The site on this cyanobacterial spore coat protein U domain-containing protein is a patch of strands and loops where acidic side chains lie among leucines, alanines and a proline. A binder, here a nanobody, has to cover the nonpolar surface without leaving buried carboxylates short of partners. All structures here are computed, and every verdict on binding comes from a prediction about the interface, not a measurement.

Target: MLLRRFAITSAVLLGAAVVSSPAFADTVNLSGSVADTSTVTSTATPGASALSLGGEGTAAADTVAQVADLALESNSSDGVTLTAAADGLLTNGTDSLAYQVLIVADGAAAPVATDFSADNDSKNVTDFTSGAAARDLYIEYDAPDLLDPGTYTSSITVTVTDN

Starting nanobody: QVQLVETGGGLVQPGGSLRLSCTASGFDLGQLSMNWVRQAPGKGLEWLSLISSSGSTISYADSVKGRFTISRDNAKNTLYLQMNSLQPDDTAVYFCARINVLGGKPYIGKKSHWGQGTQVTVSS

A model of the two together, with the target as the first chain:
Amino acid sequence: MLLRRFAITSAVLLGAAVVSSPAFADTVNLSGSVADTSTVTSTATPGASALSLGGEGTAAADTVAQVADLALESNSSDGVTLTAAADGLLTNGTDSLAYQVLIVADGAAAPVATDFSADNDSKNVTDFTSGAAARDLYIEYDAPDLLDPGTYTSSITVTVTDN
Amino acid sequence: QVQLVETGGGLVQPGGSLRLSCTASGFDLGQLSMNWVRQAPGKGLEWLSLISSSGSTISYADSVKGRFTISRDNAKNTLYLQMNSLQPDDTAVYFCARINVLGGKPYIGKKSHWGQGTQVTVSS
């Protein structure tokens, strides 16, 4: 291993000249990185597996149900876009029951049926201080009074994207 | 104003084909699941097919399975029904609709949408 060091030393006796050593300087470079950490965790409510669908002779018109709690984390300075995307159909064979979705702030009042307009929803979320980014996922549907027996199922995909 | 307009109906010979279109105005069809239904003369409504908002879920009534194909073009705000191998029993007014389907029949809820329909006549 070769060392690239130079040392220059001189002595001058006549007239008392001063000889200075050359200065050596090294640079310490610093760097660090922070990983992008935008995530959503959905926790289904008990109501998501026990939707009120009515029954023989019983309708469930304008039914609004919370189906998930949404926990968001992000280090994005511009926040995130939270999207709930659904097929908008609870199905049992060829039977289908249309529903719509809405994202609201955690702790907000439950939305009413007229707040729903689409099979999907998107929200900007910019405040990740304690609890402020939490969201609730709701669905709305009109269950008729005559449903065929069986299990009606669907799924909703929840994603976050950095802004 | 929410509106659905069906086009593409007409008179065809048995064994013929037609393509129906349904164009939405006043709302985004791409955010809704949609259906085709028909009503033959003097008969009730018959559900034919559904397609989810993304197009990932598609279903057909047994009476049209293999002959009819539902599709959508969300960029054009339009729903399609390709009808092949048409028979006299396919003669009806055809509607695109946002509806529920129960026991193979259309069910109209508070947020249901209907078009005015397009006539299809299959006759020699």

Numbering is sequential along each chain, with no antibody scheme. Every swap is in the binder, and each mutant is compared with the parent, the best design so far.

The first mutant is Leu102Ile, in CDR3, where leucine rests against target Pro144 and Leu147. Predicted affinity is higher, and this becomes the parent. Isoleucine keeps both contacts and adds target Asp95 and Leu97, so branching nearer the backbone seems to fit this mostly nonpolar patch better.

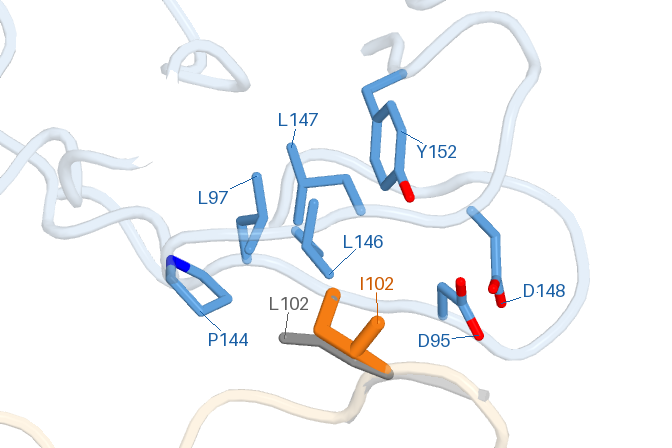
Leu102Ile near target Asp95, Leu97, Pro144 and Leu147, with the old side chain gray, the new one orange and the target blue. Each close-up shows one of several predicted models, with close polar atoms joined by dashes; the description keeps to bonds found in a majority of the models.

Ser56Thr alters a CDR2 serine that hydrogen-bonds to target Asp87. Predicted affinity is about the same, and the parent stays. Threonine makes the same bond, and its extra methyl apparently adds little.

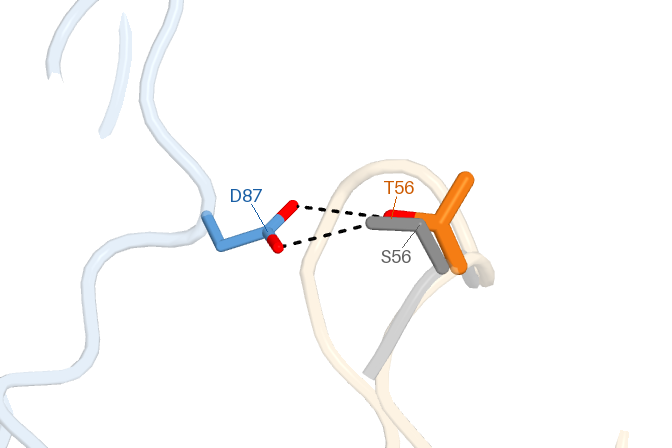
Ser56Thr beside target Asp87.

In CDR1, Ser33Ile replaces a serine that touches target Leu89 and bonds through its backbone to target Asp119. The swap is expected to hurt badly and is dropped. The model finds no reliable placement for the nanobody, perhaps because the larger side chain lacks room.

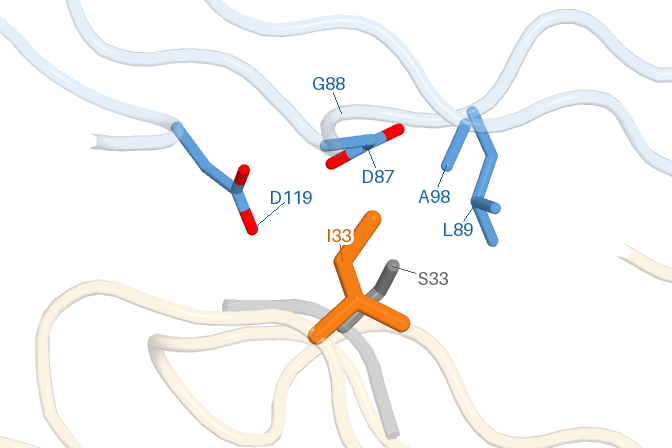
Ser33Ile with target Leu89, Ala98 and Asp119.

Gly109Ser adds a side chain where CDR3 only grazes target Asp142. Predicted binding is essentially unchanged, so the parent keeps glycine. Serine does settle against that aspartate, but the contact seems worth little.

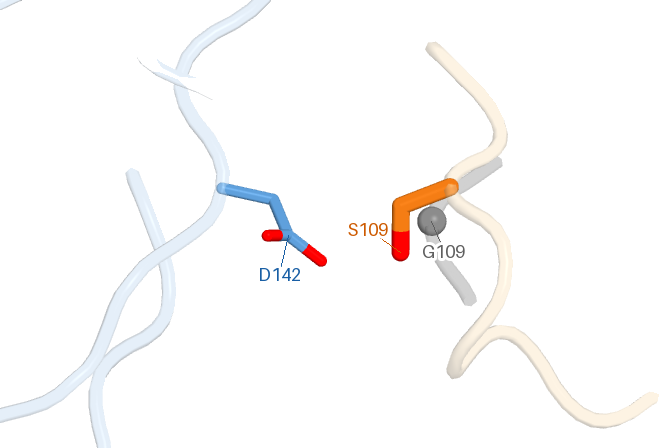
Gly109Ser beside target Asp142.

Gly103Tyr and Gly104His come together in CDR3. The first glycine's backbone bonds to target Asp95 and Asp148, while the second just brushes Asp95. This mutant is a poorer predicted binder and is set aside. Tyr103 keeps the Asp95 bond, lies along target Leu146, Leu147 and Asp148, and trades the Asp148 bond for one to the Leu147 backbone. His104 bonds to target Thr94, but binder Ile102 loses touch with Asp95. The loop may need glycine's flexibility, though neither swap can be blamed alone.

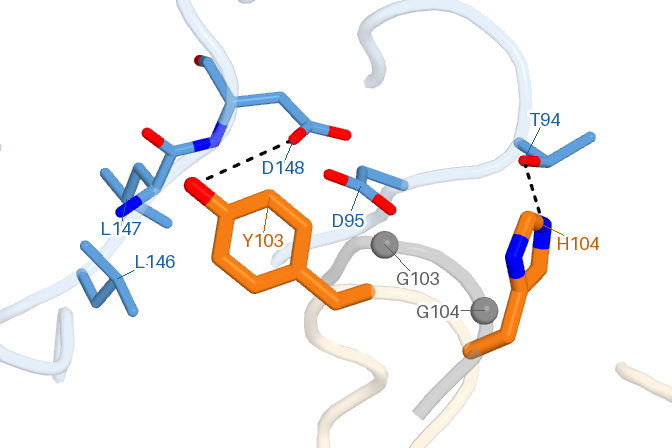
Gly103Tyr and Gly104His with target Thr94, Asp95, Leu147 and Asp148.

Another mutant pairs Ile102Tyr with Lys110Pro. The isoleucine touches target Asp95, Leu97, Pro144 and Leu147, and the lysine forms a salt bridge with target Asp62. The pair is predicted to weaken binding and is not kept. Tyrosine holds only Pro144 and Leu147, and proline gives up the bridge. Binder Lys111 picks up target Asp62 and Asp142 but loses its hydrogen bonds to target Gln100, Ala113 and Phe116. Either swap could be responsible.

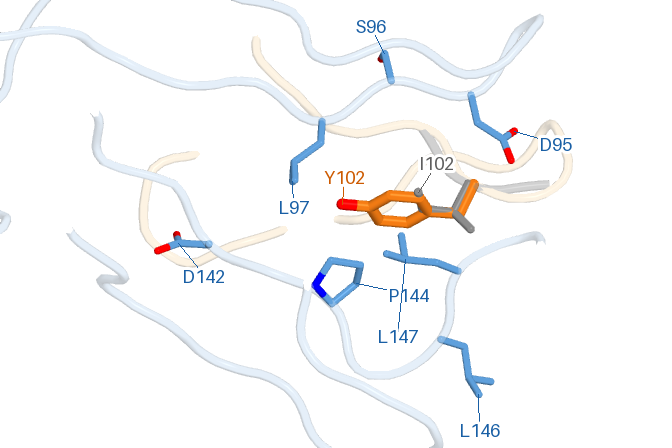
Ile102Tyr, from the double mutant, with target Asp95, Leu97, Pro144 and Leu147.

Ile99Arg changes a CDR3 residue in only glancing contact with target Ala98. Predicted affinity is far lower, and isoleucine stays. No dependable complex emerges, so contacts cannot explain the loss. The isoleucine may support the loop's shape.

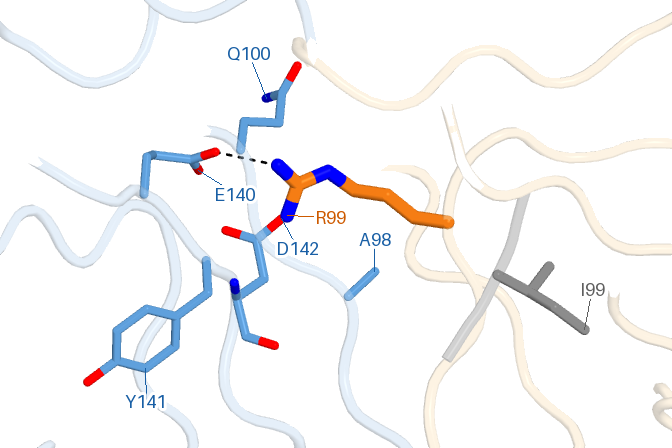
Ile99Arg with target Ala98, Glu140 and Asp142.

Ser33Arg puts a positive charge in place of the serine that meets target Leu89 and Asp119. It is predicted to weaken binding greatly and is discarded. As with isoleucine here, the binding geometry is uncertain, suggesting that bulk outweighs any attraction to the nearby aspartate.

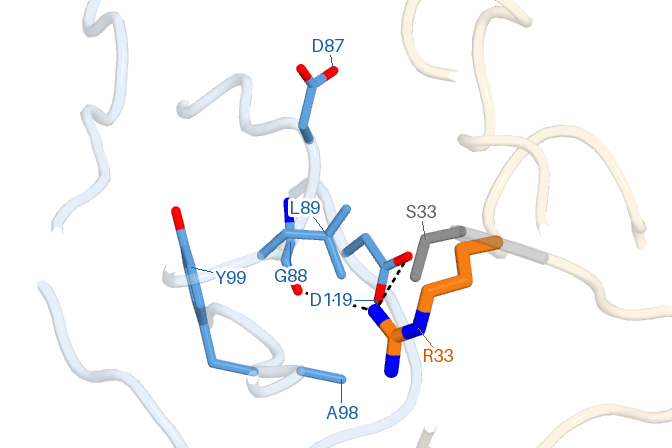
Ser33Arg with target Asp87, Leu89 and Asp119.

Next, Ser53His is combined with Gly109Ser. In CDR2, Ser53 bonds to the backbone of target Ala86 and touches target Asp119, while Gly109 hardly reaches target Asp142. The mutant is a better predicted binder, and both swaps enter the parent. Histidine retains the serine's contacts, adds packing against target Asp87 and Asn120, and hydrogen-bonds to the latter. Ser109 again leans on Asp142. Since Gly109Ser alone makes little difference, the gain probably comes from histidine, whose ring offers both surface and polar atoms.

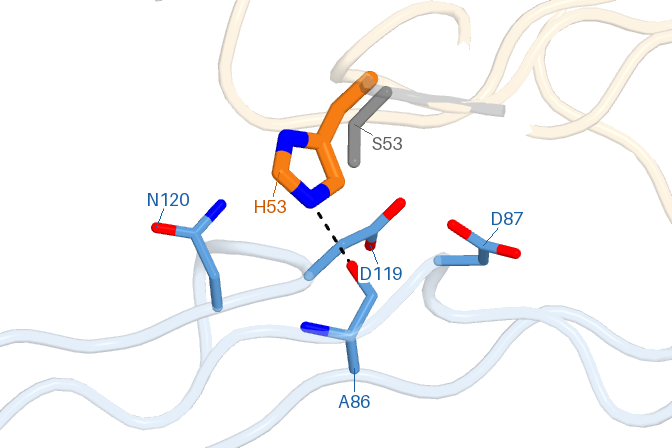
Ser53His with target Ala86, Asp87, Asp119 and Asn120.

Val101Ile enlarges a CDR3 residue that pairs backbone to backbone with target Ser96. Predicted affinity is lower, so valine remains. The backbone bond survives, but neighboring binder Ile102 loses target Asp95, as if the added carbon nudges the loop.

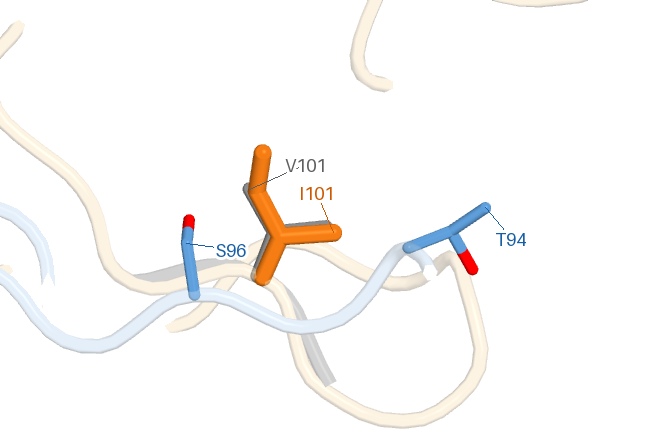
Val101Ile with target Thr94 and Ser96.

Ser52Lys replaces a small CDR2 residue lying against target Asp87. This is a far poorer predicted binder, and the parent stands. A salt bridge looks plausible on paper, yet the model cannot place the mutant with confidence. Lysine may be too long for so close an approach.

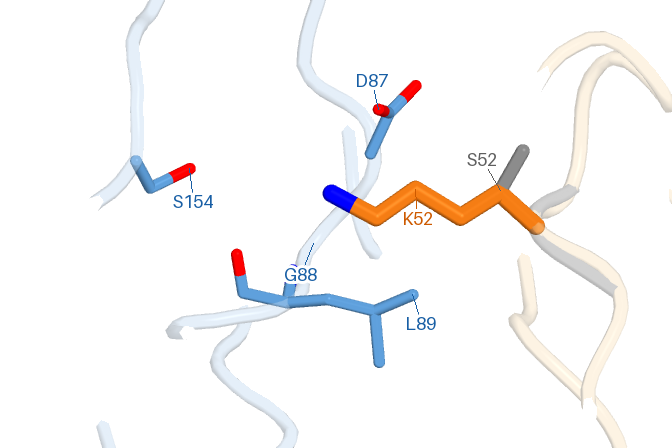
Ser52Lys, laid onto the parent's pose, with target Asp87, Gly88 and Leu89.

Ile108Pro alters a CDR3 position with no consistent target contact. The swap is expected to help and joins the parent. Proline makes no lasting contact either, so the interface offers no direct explanation. Its ring may hold the loop in a useful shape.

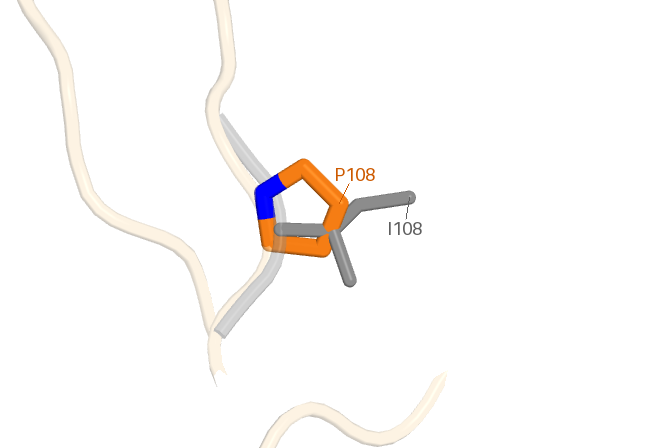
Ile108Pro, with no target residue near enough to draw.

Ser33Phe brings an aromatic ring to the serine position beside target Leu89 and Asp119. Predicted affinity is much lower, and serine is retained. Phenylalanine preserves both contacts and adds target Ala98, while binder Arg98 and Lys110 gain packing. However, binder Ile102 and Ser109 come away from target Asp95 and Asp142, respectively. With isoleucine and arginine also disfavored, size is the likeliest common problem.

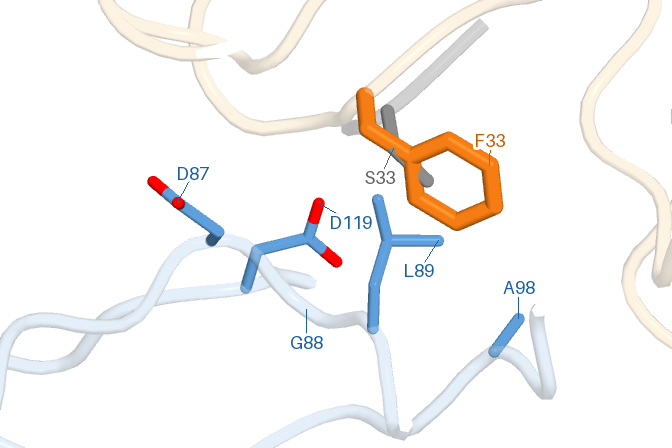
Ser33Phe with target Leu89, Ala98 and Asp119.

In CDR2, Leu50Tyr changes a leucine that sits against target Leu89. It is predicted to weaken binding sharply and is left out. Tyrosine still meets Leu89 and bonds to the backbone of target Asp87, and binder Ser33 and Arg98 gain hydrogen bonds. But binder Ser33, Ser56 and Ile102 lose their respective contacts with target Leu89, Asp87 and Asp95. The ring probably disturbs how the whole nanobody sits.

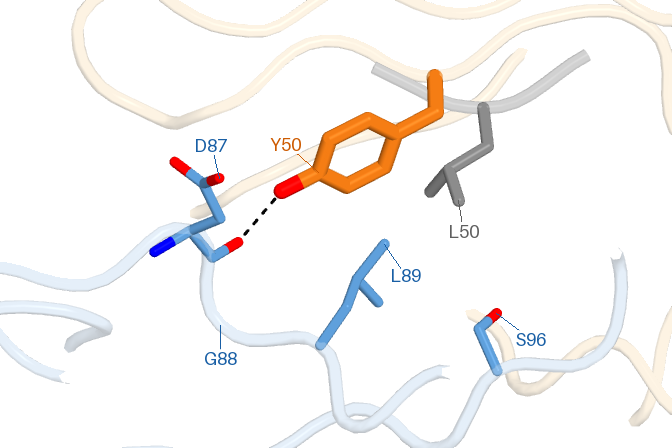
Leu50Tyr with target Asp87, Gly88 and Leu89.

Ile102Tyr now appears alone, in a parent whose isoleucine touches target Asp95 and Leu147. It is expected to hurt severely and is rejected. Tyrosine keeps Leu147, touches target Leu146 and bonds to its backbone, but Asp95 is lost, and binder Tyr107 leaves target Pro144. A compact aliphatic group seems to fit better, so tyrosine may also contribute to the earlier loss alongside Lys110Pro.

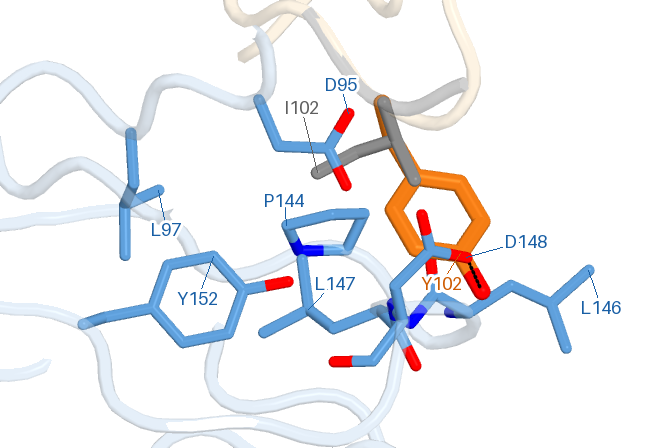
Ile102Tyr with target Asp95, Pro144, Leu146 and Leu147.

Lys111Leu removes a CDR3 amine that forms a salt bridge with target Glu140 and bonds to target Gln100 and the backbones of Ala113 and Phe116. The mutant is a much poorer predicted binder, so lysine stays. Leucine finds no stable contact, presumably because this polar niche calls for lysine's reach, charge and hydrogen-bond donors.

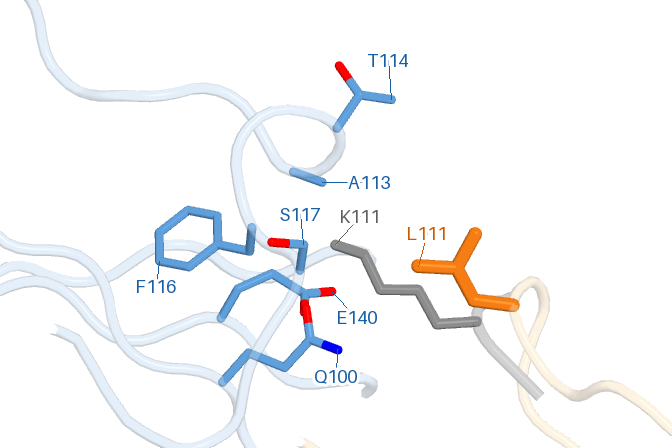
Lys111Leu with target Gln100, Ala113, Phe116 and Glu140.

His53Glu replaces the ring that engages target Ala86, Asp87, Asp119 and Asn120. Predicted affinity is lower, and histidine is kept. Glutamate holds Asp119 and Asn120 but loses the Ala86 backbone bond and the Asp87 contact. Its negative charge is probably also unwelcome near the aspartates.

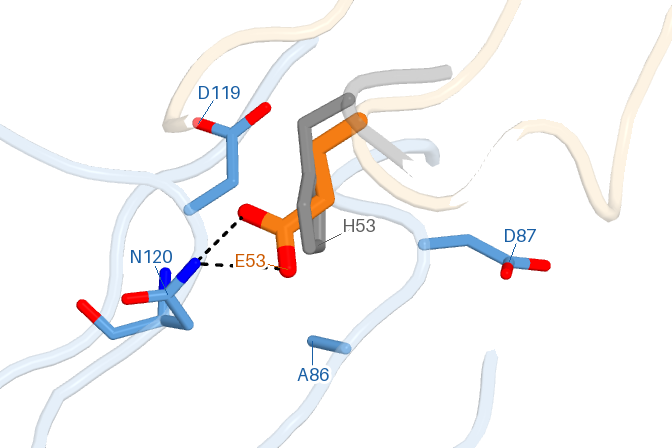
His53Glu with target Ala86, Asp87, Asp119 and Asn120.

The best design overall carries Ser53His, Leu102Ile, Ile108Pro and Gly109Ser. It is a far better predicted binder than the start, although confidence in its modelled interface is only moderate.

Final nanobody: QVQLVETGGGLVQPGGSLRLSCTASGFDLGQLSMNWVRQAPGKGLEWLSLISHSGSTISYADSVKGRFTISRDNAKNTLYLQMNSLQPDDTAVYFCARINVIGGKPYPSKKSHWGQGTQVTVSS

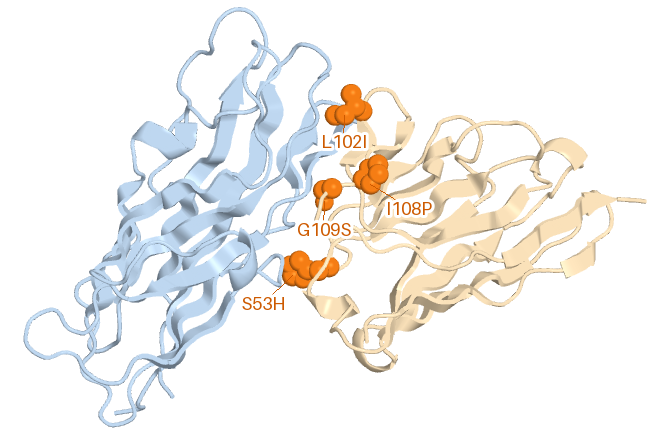
The final complex, with the target pale blue, the binder pale orange and the side chains that differ from the start as orange spheres.

Against this target, the predictions favor a CDR3 that combines backbone hydrogen bonds, compact packing and well-placed positive charges. Binder Asn100, Val101 and Gly103 bond to the target's Asp95 to Ala98 strand and the nearby loop, and isoleucine suits position 102, against target Leu147. Binder Arg98, Lys110 and Lys111 pair with target Asp119, Asp62 and Glu140, respectively, though only Lys111 is tested alone. Proline is preferred at 108 despite making no steady contact.

In the other binder loops, the predictions favor small serines at 33 and 52, leucine at 50, histidine at 53, and either serine or threonine at 56 facing target Asp87. They disfavor added bulk at binder positions 33, 50, 101 and 102, large residues replacing both glycines at 103 and 104, and an acid at 53. Acidic as the site is, long positive side chains at 33, 52 or 99 are expected to hurt, and a new contact is a poor guide to predicted affinity when existing ones are lost elsewhere.